The surface that the binder covered on its target, a DUF4258 domain-containing protein from Chloroflexota, was a stretch of β-sheet bordered by a short loop and by arginine-rich helices. The sheet offered mostly nonpolar side chains, including a tryptophan, and the loop was built of alanine and glycine. The binder was a helical miniprotein of 68 residues.

The target sequence, possibly a single domain of the protein: MSANLVITDHARQRMARRNVSKQQLSFILEHGEETHCAGARLVHLRRKDIPEPLRRVDKFARLEGVTVVLSSDSPTVMTVWRNRRHGLRRIRDKPRYSC

The starting binder: MTEEQREDAEVLAAMLAKEFPGASARKLRRIARGMVRVGYPDKEDAREFIRIFRRNIRRELGLPPDDQ

All structures were predictions, and every effect on binding was estimated from those models rather than measured. Each variant was made from, and compared with, the best design so far, called the reference.

## Variant 1: I31S

With I31S, the modelled interface deteriorated. Ile31, in the binder's second helix, had only brushed the target's Cys37 and Ala38, and serine kept just a faint contact with Cys37. Elsewhere, the binder's Asp42 reached target Arg84. Such small changes explained little, though the isoleucine may have supported the binder's own fold. The swap was dropped.

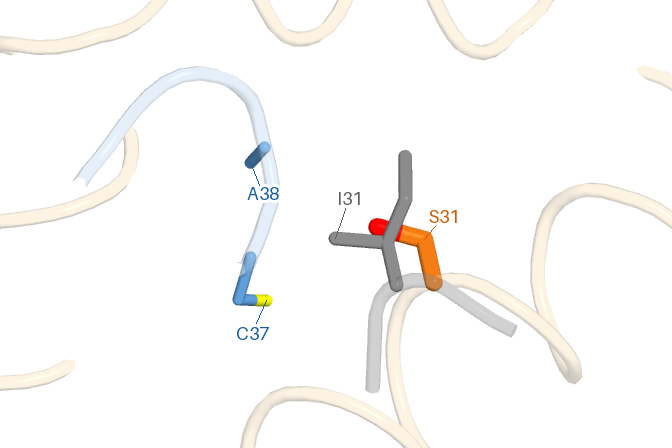
The I31S swap beside target Cys37 and Ala38, with the old side chain in gray, the new one in orange and target residues in blue. The close-ups each come from a single predicted structure, whose polar contacts are dashed; the discussion ignores those that don't recur across predictions.

## Variant 2: E4M

E4M was predicted to be harmless but no real help. Glu4, in the binder's first helix, had no consistent partner, whereas methionine lay against the target's Arg85, His86 and Gly87. Touching this polar stretch apparently added little, and the starting design remained the reference.

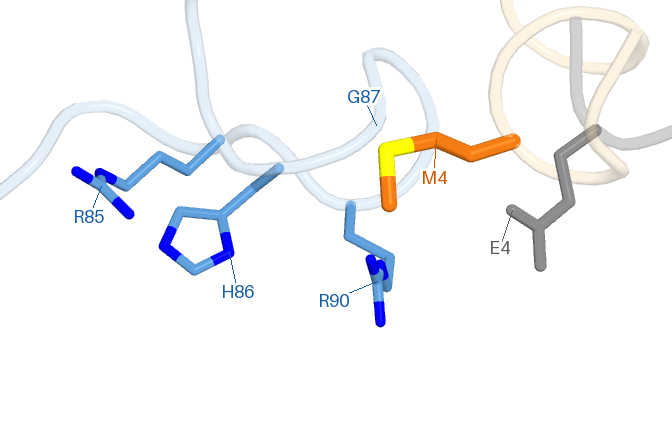
The E4M swap near target Arg85, His86, Gly87 and Arg90.

## Variant 3: F49I

The swap F49I was predicted to destabilize the complex. From the binder's third helix, Phe49 had spanned the target's Cys37, Ala38, Ala40, Val69 and Trp81. Isoleucine held only Val69 and Trp81, probably because a short, branched side chain could not bridge sheet and loop as the ring had. The binder's Ile31, Met35 and Asn56 made new contacts with the loop, but these did not compensate, and phenylalanine stayed.

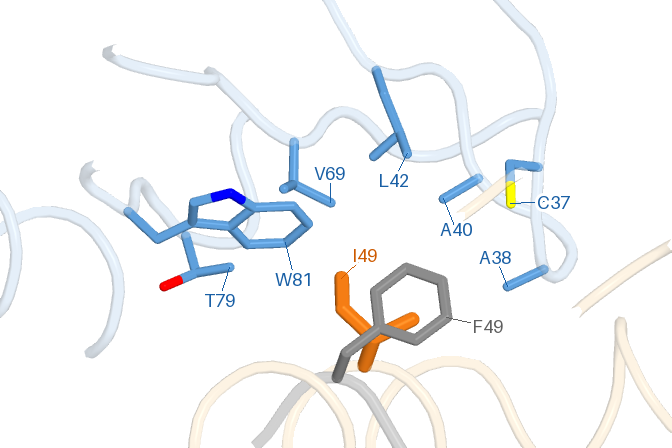
The F49I swap among target Cys37, Ala38, Ala40, Val69 and Trp81.

## Variant 4: M35I

M35I left the modelled interface about as good as before. Met35, in the binder's second helix, had rested on target Trp81; isoleucine kept that contact and added Cys37. The position seemed to accept either nonpolar shape, and the swap was not adopted.

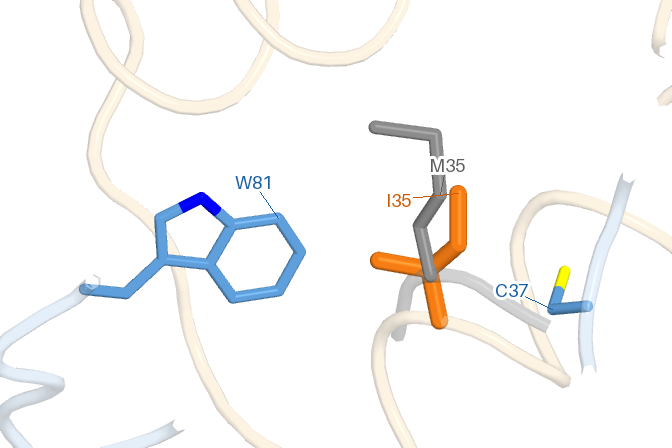
The M35I swap next to target Cys37 and Trp81.

## Variant 5: E48D

The predicted effect of E48D was neutral. Glu48, in the binder's third helix, had formed a hydrogen bond with the target's His10 and a salt bridge with Arg14. Aspartate preserved both and added a hydrogen bond to target Thr79, which suggested that the carboxylate mattered more than the length of its tether. Glutamate was retained.

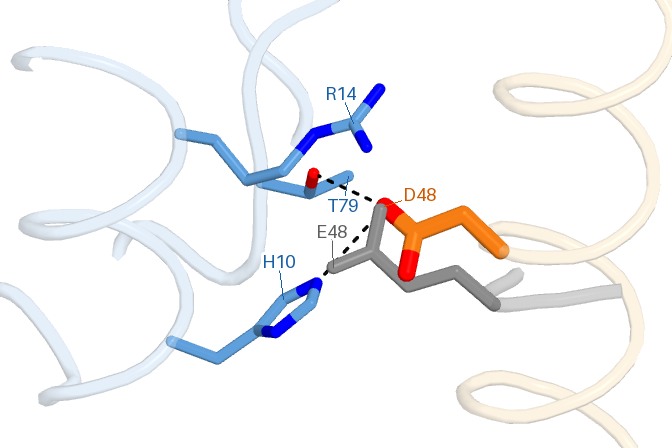
The E48D swap facing target His10, Arg14 and Thr79.

## Variant 6: P41L and E44L

Together, P41L and E44L were expected to give a much weaker binder. In the loop before the binder's third helix, Leu41 met target Trp81 as proline had, and Leu44, like the glutamate, only grazed target Arg14. The pose shifted, however, parting the binder's Asp8 from target Leu88 and its Phe53 from target Gly39. Losing either a rigid proline or an acid near the arginines could have been responsible. Neither swap was kept.

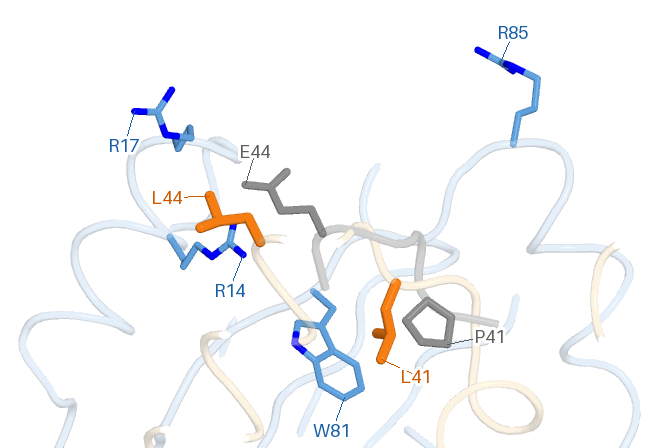
The P41L and E44L swaps with target Arg14, Arg17, Trp81 and Arg85.

## Variant 7: V38A

V38A was predicted to stabilize the complex. Val38, late in the binder's second helix, had pressed against the target's Thr35, Leu42 and His44, with a backbone hydrogen bond to His44. Alanine kept the Leu42 contact, and its backbone bonded to target Thr67 instead. A smaller side chain plausibly let the helix settle better on the sheet. Although the binder's Asp8 lost target Leu88, this variant became the reference.

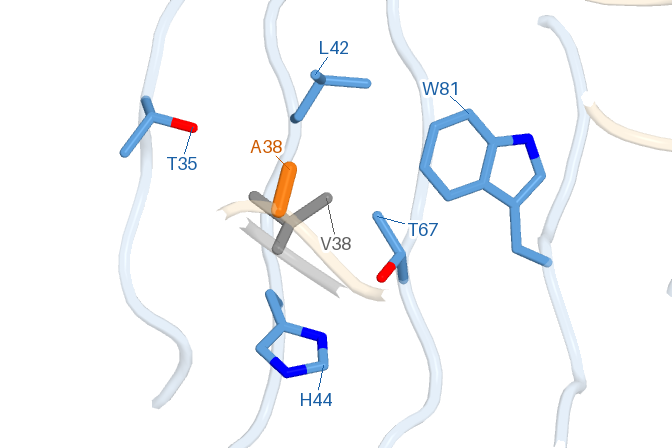
The V38A swap over target Thr35, Leu42, His44 and Thr67.

## Variant 8: D45H and F53W

When D45H was combined with F53W, the modelled interface deteriorated sharply. Both lay in the binder's third helix. Asp45 had formed a salt bridge with target Arg14, whereas histidine hydrogen-bonded to Arg18, still touching Trp81. Phe53 had covered the target's Gly39, Ala40 and Val69; tryptophan gave up Val69 but spread to Leu70, Ser71 and Met78 and bonded to the loop backbone. New salt bridges formed elsewhere, but the binder's Arg51 came close to the like-charged target Arg14. The lost acid or the bulkier ring may have outweighed the added contacts, and both swaps were discarded.

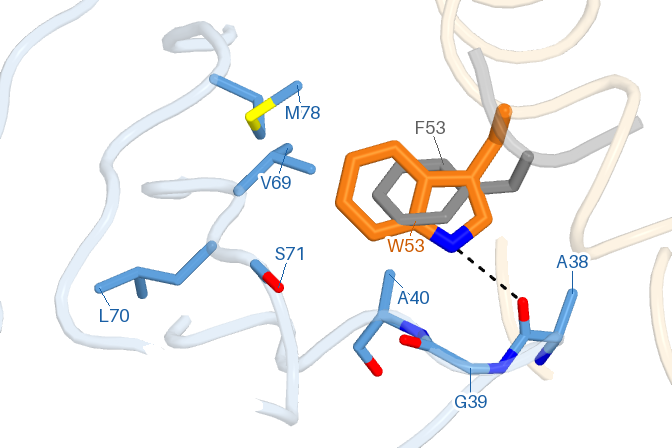
The F53W swap against target Ala38, Gly39, Ala40, Val69, Ser71 and Met78.

## Variant 9: E4Q and F53D

The pair E4Q and F53D was predicted to be harmful. In this reference, the binder's Glu4 had a salt bridge with target Arg89, which glutamine reduced to a simple contact. Aspartate at binder position 53 left target Val69 and only skimmed the loop. A charged group seemed ill suited to that nonpolar patch, though the two losses could not be separated. The reference stood.

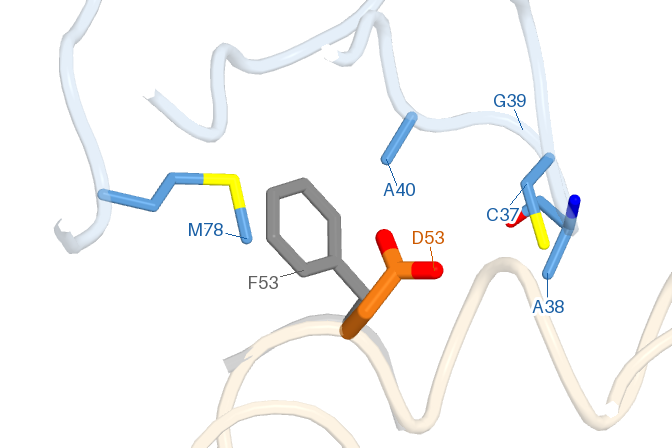
The F53D swap near target Cys37 to Ala40 and Met78, with the old binder laid onto the new pose.

## Variant 10: R37K, P41I and F53I

R37K, P41I and F53I together had a strongly negative predicted effect and were rejected. The binder could not be placed reliably, so no new contacts could be read. Previously, its Arg37 had just reached target His44, Pro41 had leaned on Trp81, and Phe53 had covered the loop and Val69. The proline and phenylalanine seemed likelier losses than the arginine, but none was isolated.

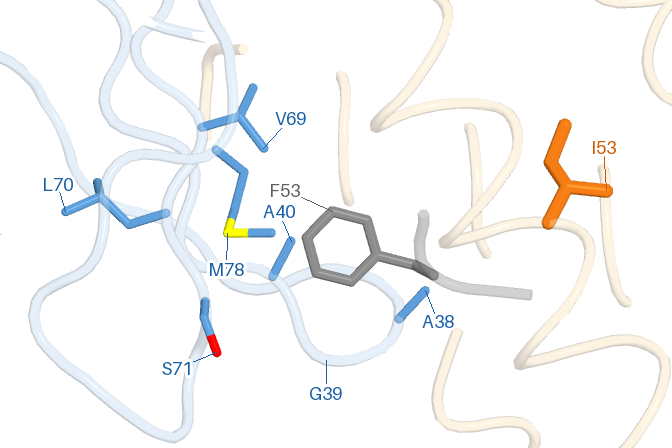
The F53I swap overlaid on the reference pose, with target Gly39, Ala40, Val69 and Met78.

## Variant 11: F53L

On its own, F53L was expected to make a weaker binder. Leucine stayed on the target's Ala40 but lost Gly39 and Val69. Nonpolar character alone was evidently insufficient: glycine leaves the backbone exposed, and a flat ring probably covered it better than a forked side chain. The binder kept Phe53.

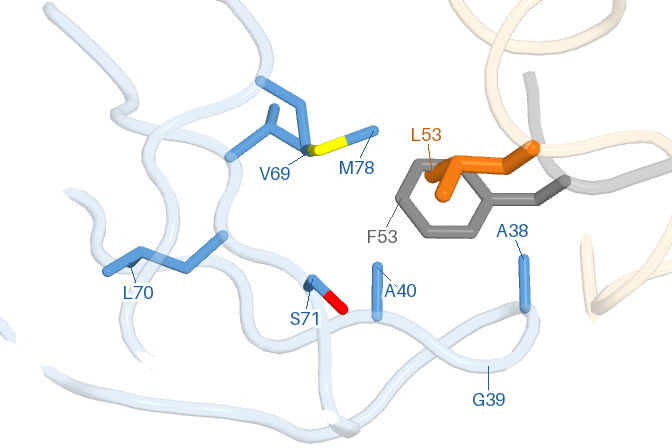
The F53L swap beside target Gly39, Ala40 and Val69.

## Variant 12: I31L, A38E and D42F

The combination of I31L, A38E and D42F was predicted to destabilize the complex severely, and no dependable pose emerged. In the reference, the binder's Ile31 had scarcely met target Cys37 and its loop residue Asp42 had no regular partner, while its Ala38 sat against target Leu42. A long, charged glutamate where trimming had helped was a reasonable suspect, though unproven. All three swaps were dropped.

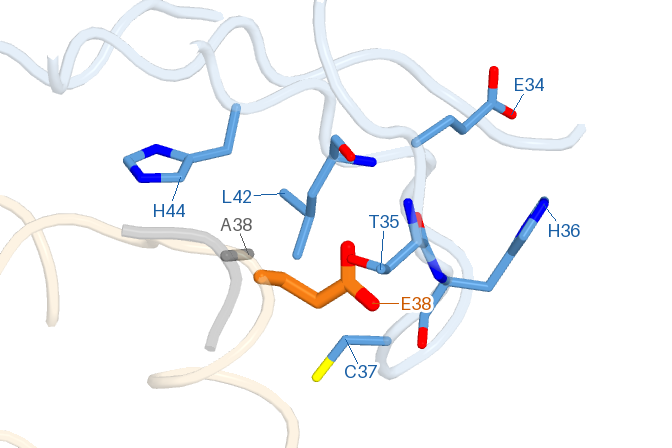
The A38E swap overlaid on the reference pose, with target Glu34, Thr35, Leu42 and His44.

## Variant 13: I31V, F53I and E60L

A much weaker binder was expected from I31V, F53I and E60L, which also yielded no trustworthy complex. The swaps shortened the binder's Ile31 near target Cys37, removed the Phe53 ring, and replaced Glu60, which had hydrogen-bonded from the third helix to the backbone of target Ala38. All three bordered the same target loop, so the damage may have been cumulative. None was carried forward.

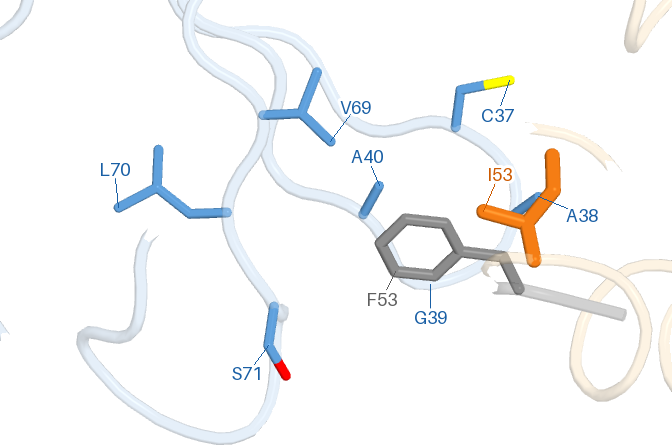
The F53I swap overlaid on the reference pose, with target Cys37 to Ala40, Val69 and Ser71.

## Variant 14: F53H

The single swap F53H was predicted to be very harmful. Like leucine, histidine retained the target's Ala40 and lost Gly39 and Val69. Flatness alone therefore seemed insufficient too, this ring being smaller and more polar than phenylalanine's. The contacts did not explain why it fared worse than leucine. The reference was unchanged.

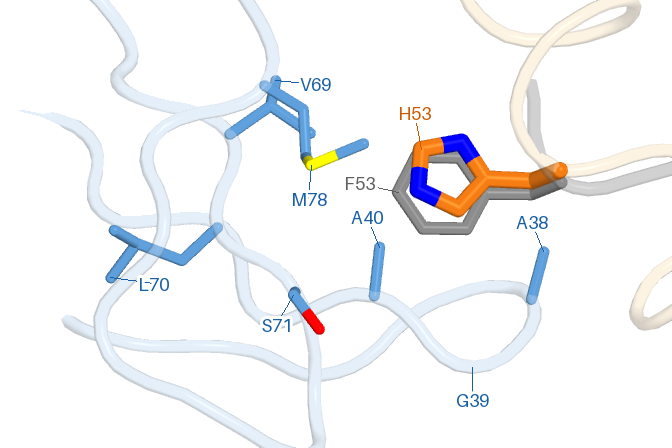
The F53H swap beside target Gly39, Ala40 and Val69.

## Variant 15: G34L, M35L and I52L

With G34L, M35L and I52L, the modelled interface improved. In the binder's second helix, Leu34 lay against target Cys37, which glycine had hardly reached, and Leu35 met Cys37 in place of methionine's partner, Trp81. In the third helix, Leu52 kept isoleucine's contact with target Met78 and added Thr79, while Phe49 lost target Ala38. Better nonpolar coverage and leucine's liking for helices could both have contributed, with no swap separately credited. All three entered the reference.

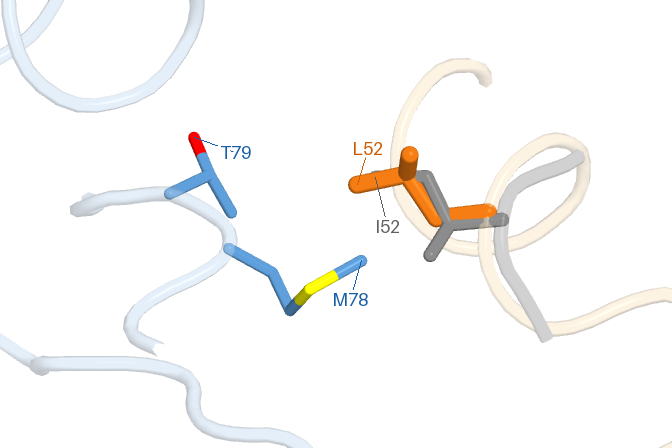
The I52L swap against target Met78 and Thr79.

## Variant 16: F49I and I57Y

For F49I with I57Y, the predicted effect was strongly negative, and the binder's placement became uncertain. Its Phe49 had been touching the target's Ala40, Val69 and Trp81, and Ile57, farther along the third helix, had touched target Ala38. F49I had already been unfavorable alone, and a bulky tyrosine by the loop may have compounded it. Both were set aside.

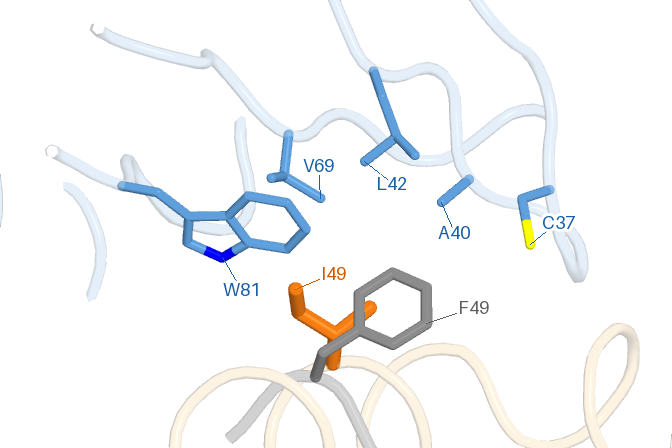
The F49I swap overlaid on the reference pose, with target Ala40, Val69 and Trp81.

## Variant 17: L34I and A38G

L34I and A38G were expected to produce a stronger binder. The binder's Ile34 met target Cys37 much as leucine had. Its Gly38 gave up alanine's contact with target Leu42 and backbone bond to Thr67, and only skimmed the sheet. Elsewhere, Phe49 lost target Val69, but the binder's first helix engaged, with Glu4 on target Leu88 and Asp8 on Leu88 and Ile91. The swaps may have let the binder reseat itself, though their shares were unknown. This became the reference.

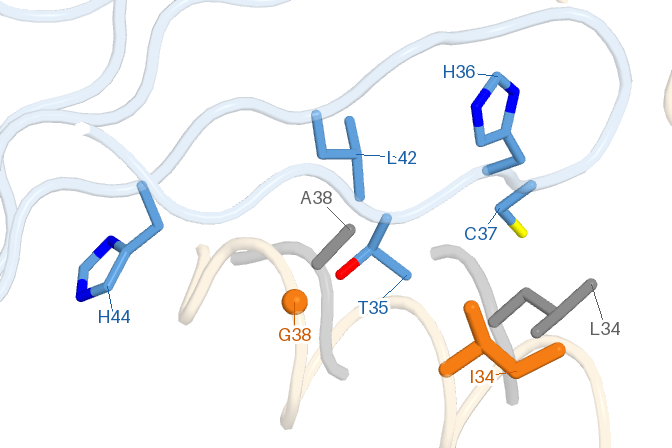
The A38G and L34I swaps over target Thr35, Cys37, Leu42 and His44.

## Variant 18: P41F and E60K

The modelled interface deteriorated with P41F and E60K. The binder's Phe41 kept proline's contact with target Trp81 and added Ile91, and Lys60 touched target Ala38 more fully than glutamate had. Phe49 also regained target Val69. However, the binder's Glu4 and Asp8 left target Leu88, and its Gly39 lost a backbone hydrogen bond to target Thr67. The local gains apparently came at the cost of overall fit, and neither swap was retained.

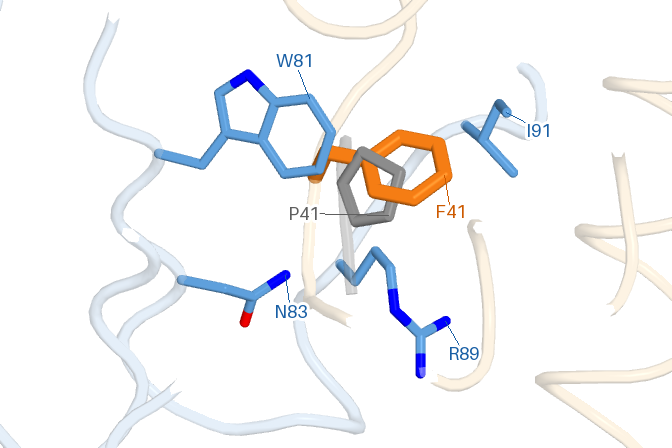
The P41F swap near target Trp81, Asn83, Arg89 and Ile91.

## Variant 19: G38S and E48Q

G38S and E48Q were predicted to destabilize the complex greatly. The binder's Ser38 restored the contacts that alanine had made with the target's Leu42 and Thr67. Gln48 merely touched target His10, losing glutamate's salt bridge to Arg14 and hydrogen bonds to His10, Thr79 and Trp81. The first helix also left target Leu88, and the binder's Leu35 left target Cys37. Since aspartate had been tolerated at position 48, the lost charge was a plausible cause, but serine may have contributed. The swaps were not kept.

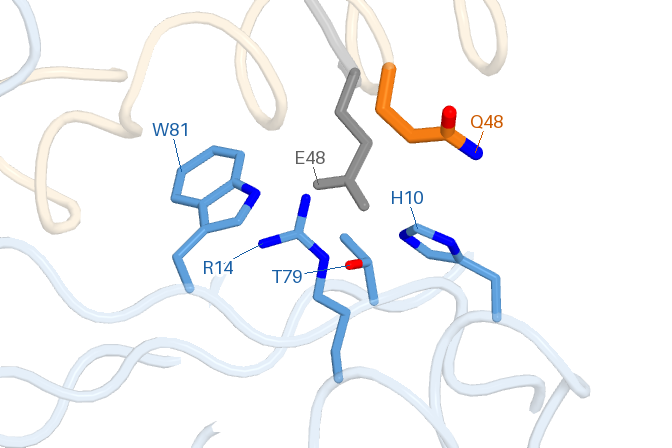
The E48Q swap facing target His10, Arg14, Thr79 and Trp81.

## What the target favored

The best design was variant 17, which differed from the start by G34I, M35L, V38G and I52L. It was expected to be a much stronger binder, and its interface was predicted with confidence.

The final sequence: MTEEQREDAEVLAAMLAKEFPGASARKLRRIARILVRGGYPDKEDAREFIRLFRRNIRRELGLPPDDQ

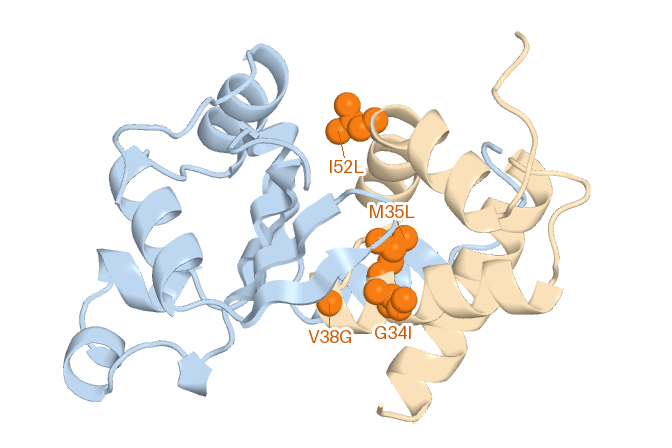
The final complex, with the target in pale blue, the binder in pale orange and the side chains that differ from the start as orange spheres.

The predictions favored a nonpolar center carried by two binder phenylalanines: Phe49 between the target's loop and Trp81, and Phe53 over its Gly39, Ala40, Val69 and Met78. Aliphatic side chains suited binder positions 34 and 35, against target Cys37, and position 52, against Met78 and Thr79. Binder position 38 did best when very small, with alanine preferred to valine and glycine present in the best design.

At the edge, the models favored acids facing the target's arginines. The binder's Glu44 paired with Arg17 and Asp45 with Arg18, while Glu48, where aspartate had also served, paired with Arg14 and hydrogen-bonded to His10, Thr79 and Trp81. The binder's Pro41 rested on target Trp81, and its first helix covered the target's Leu88 and Ile91.

The predictions argued most directly against replacing either phenylalanine or putting serine at binder position 31. They also disfavored neutralizing those acids, replacing Pro41 or placing a polar side chain at position 38, although that evidence came only from combined swaps. Extra contacts alone were a poor guide to the predicted gain.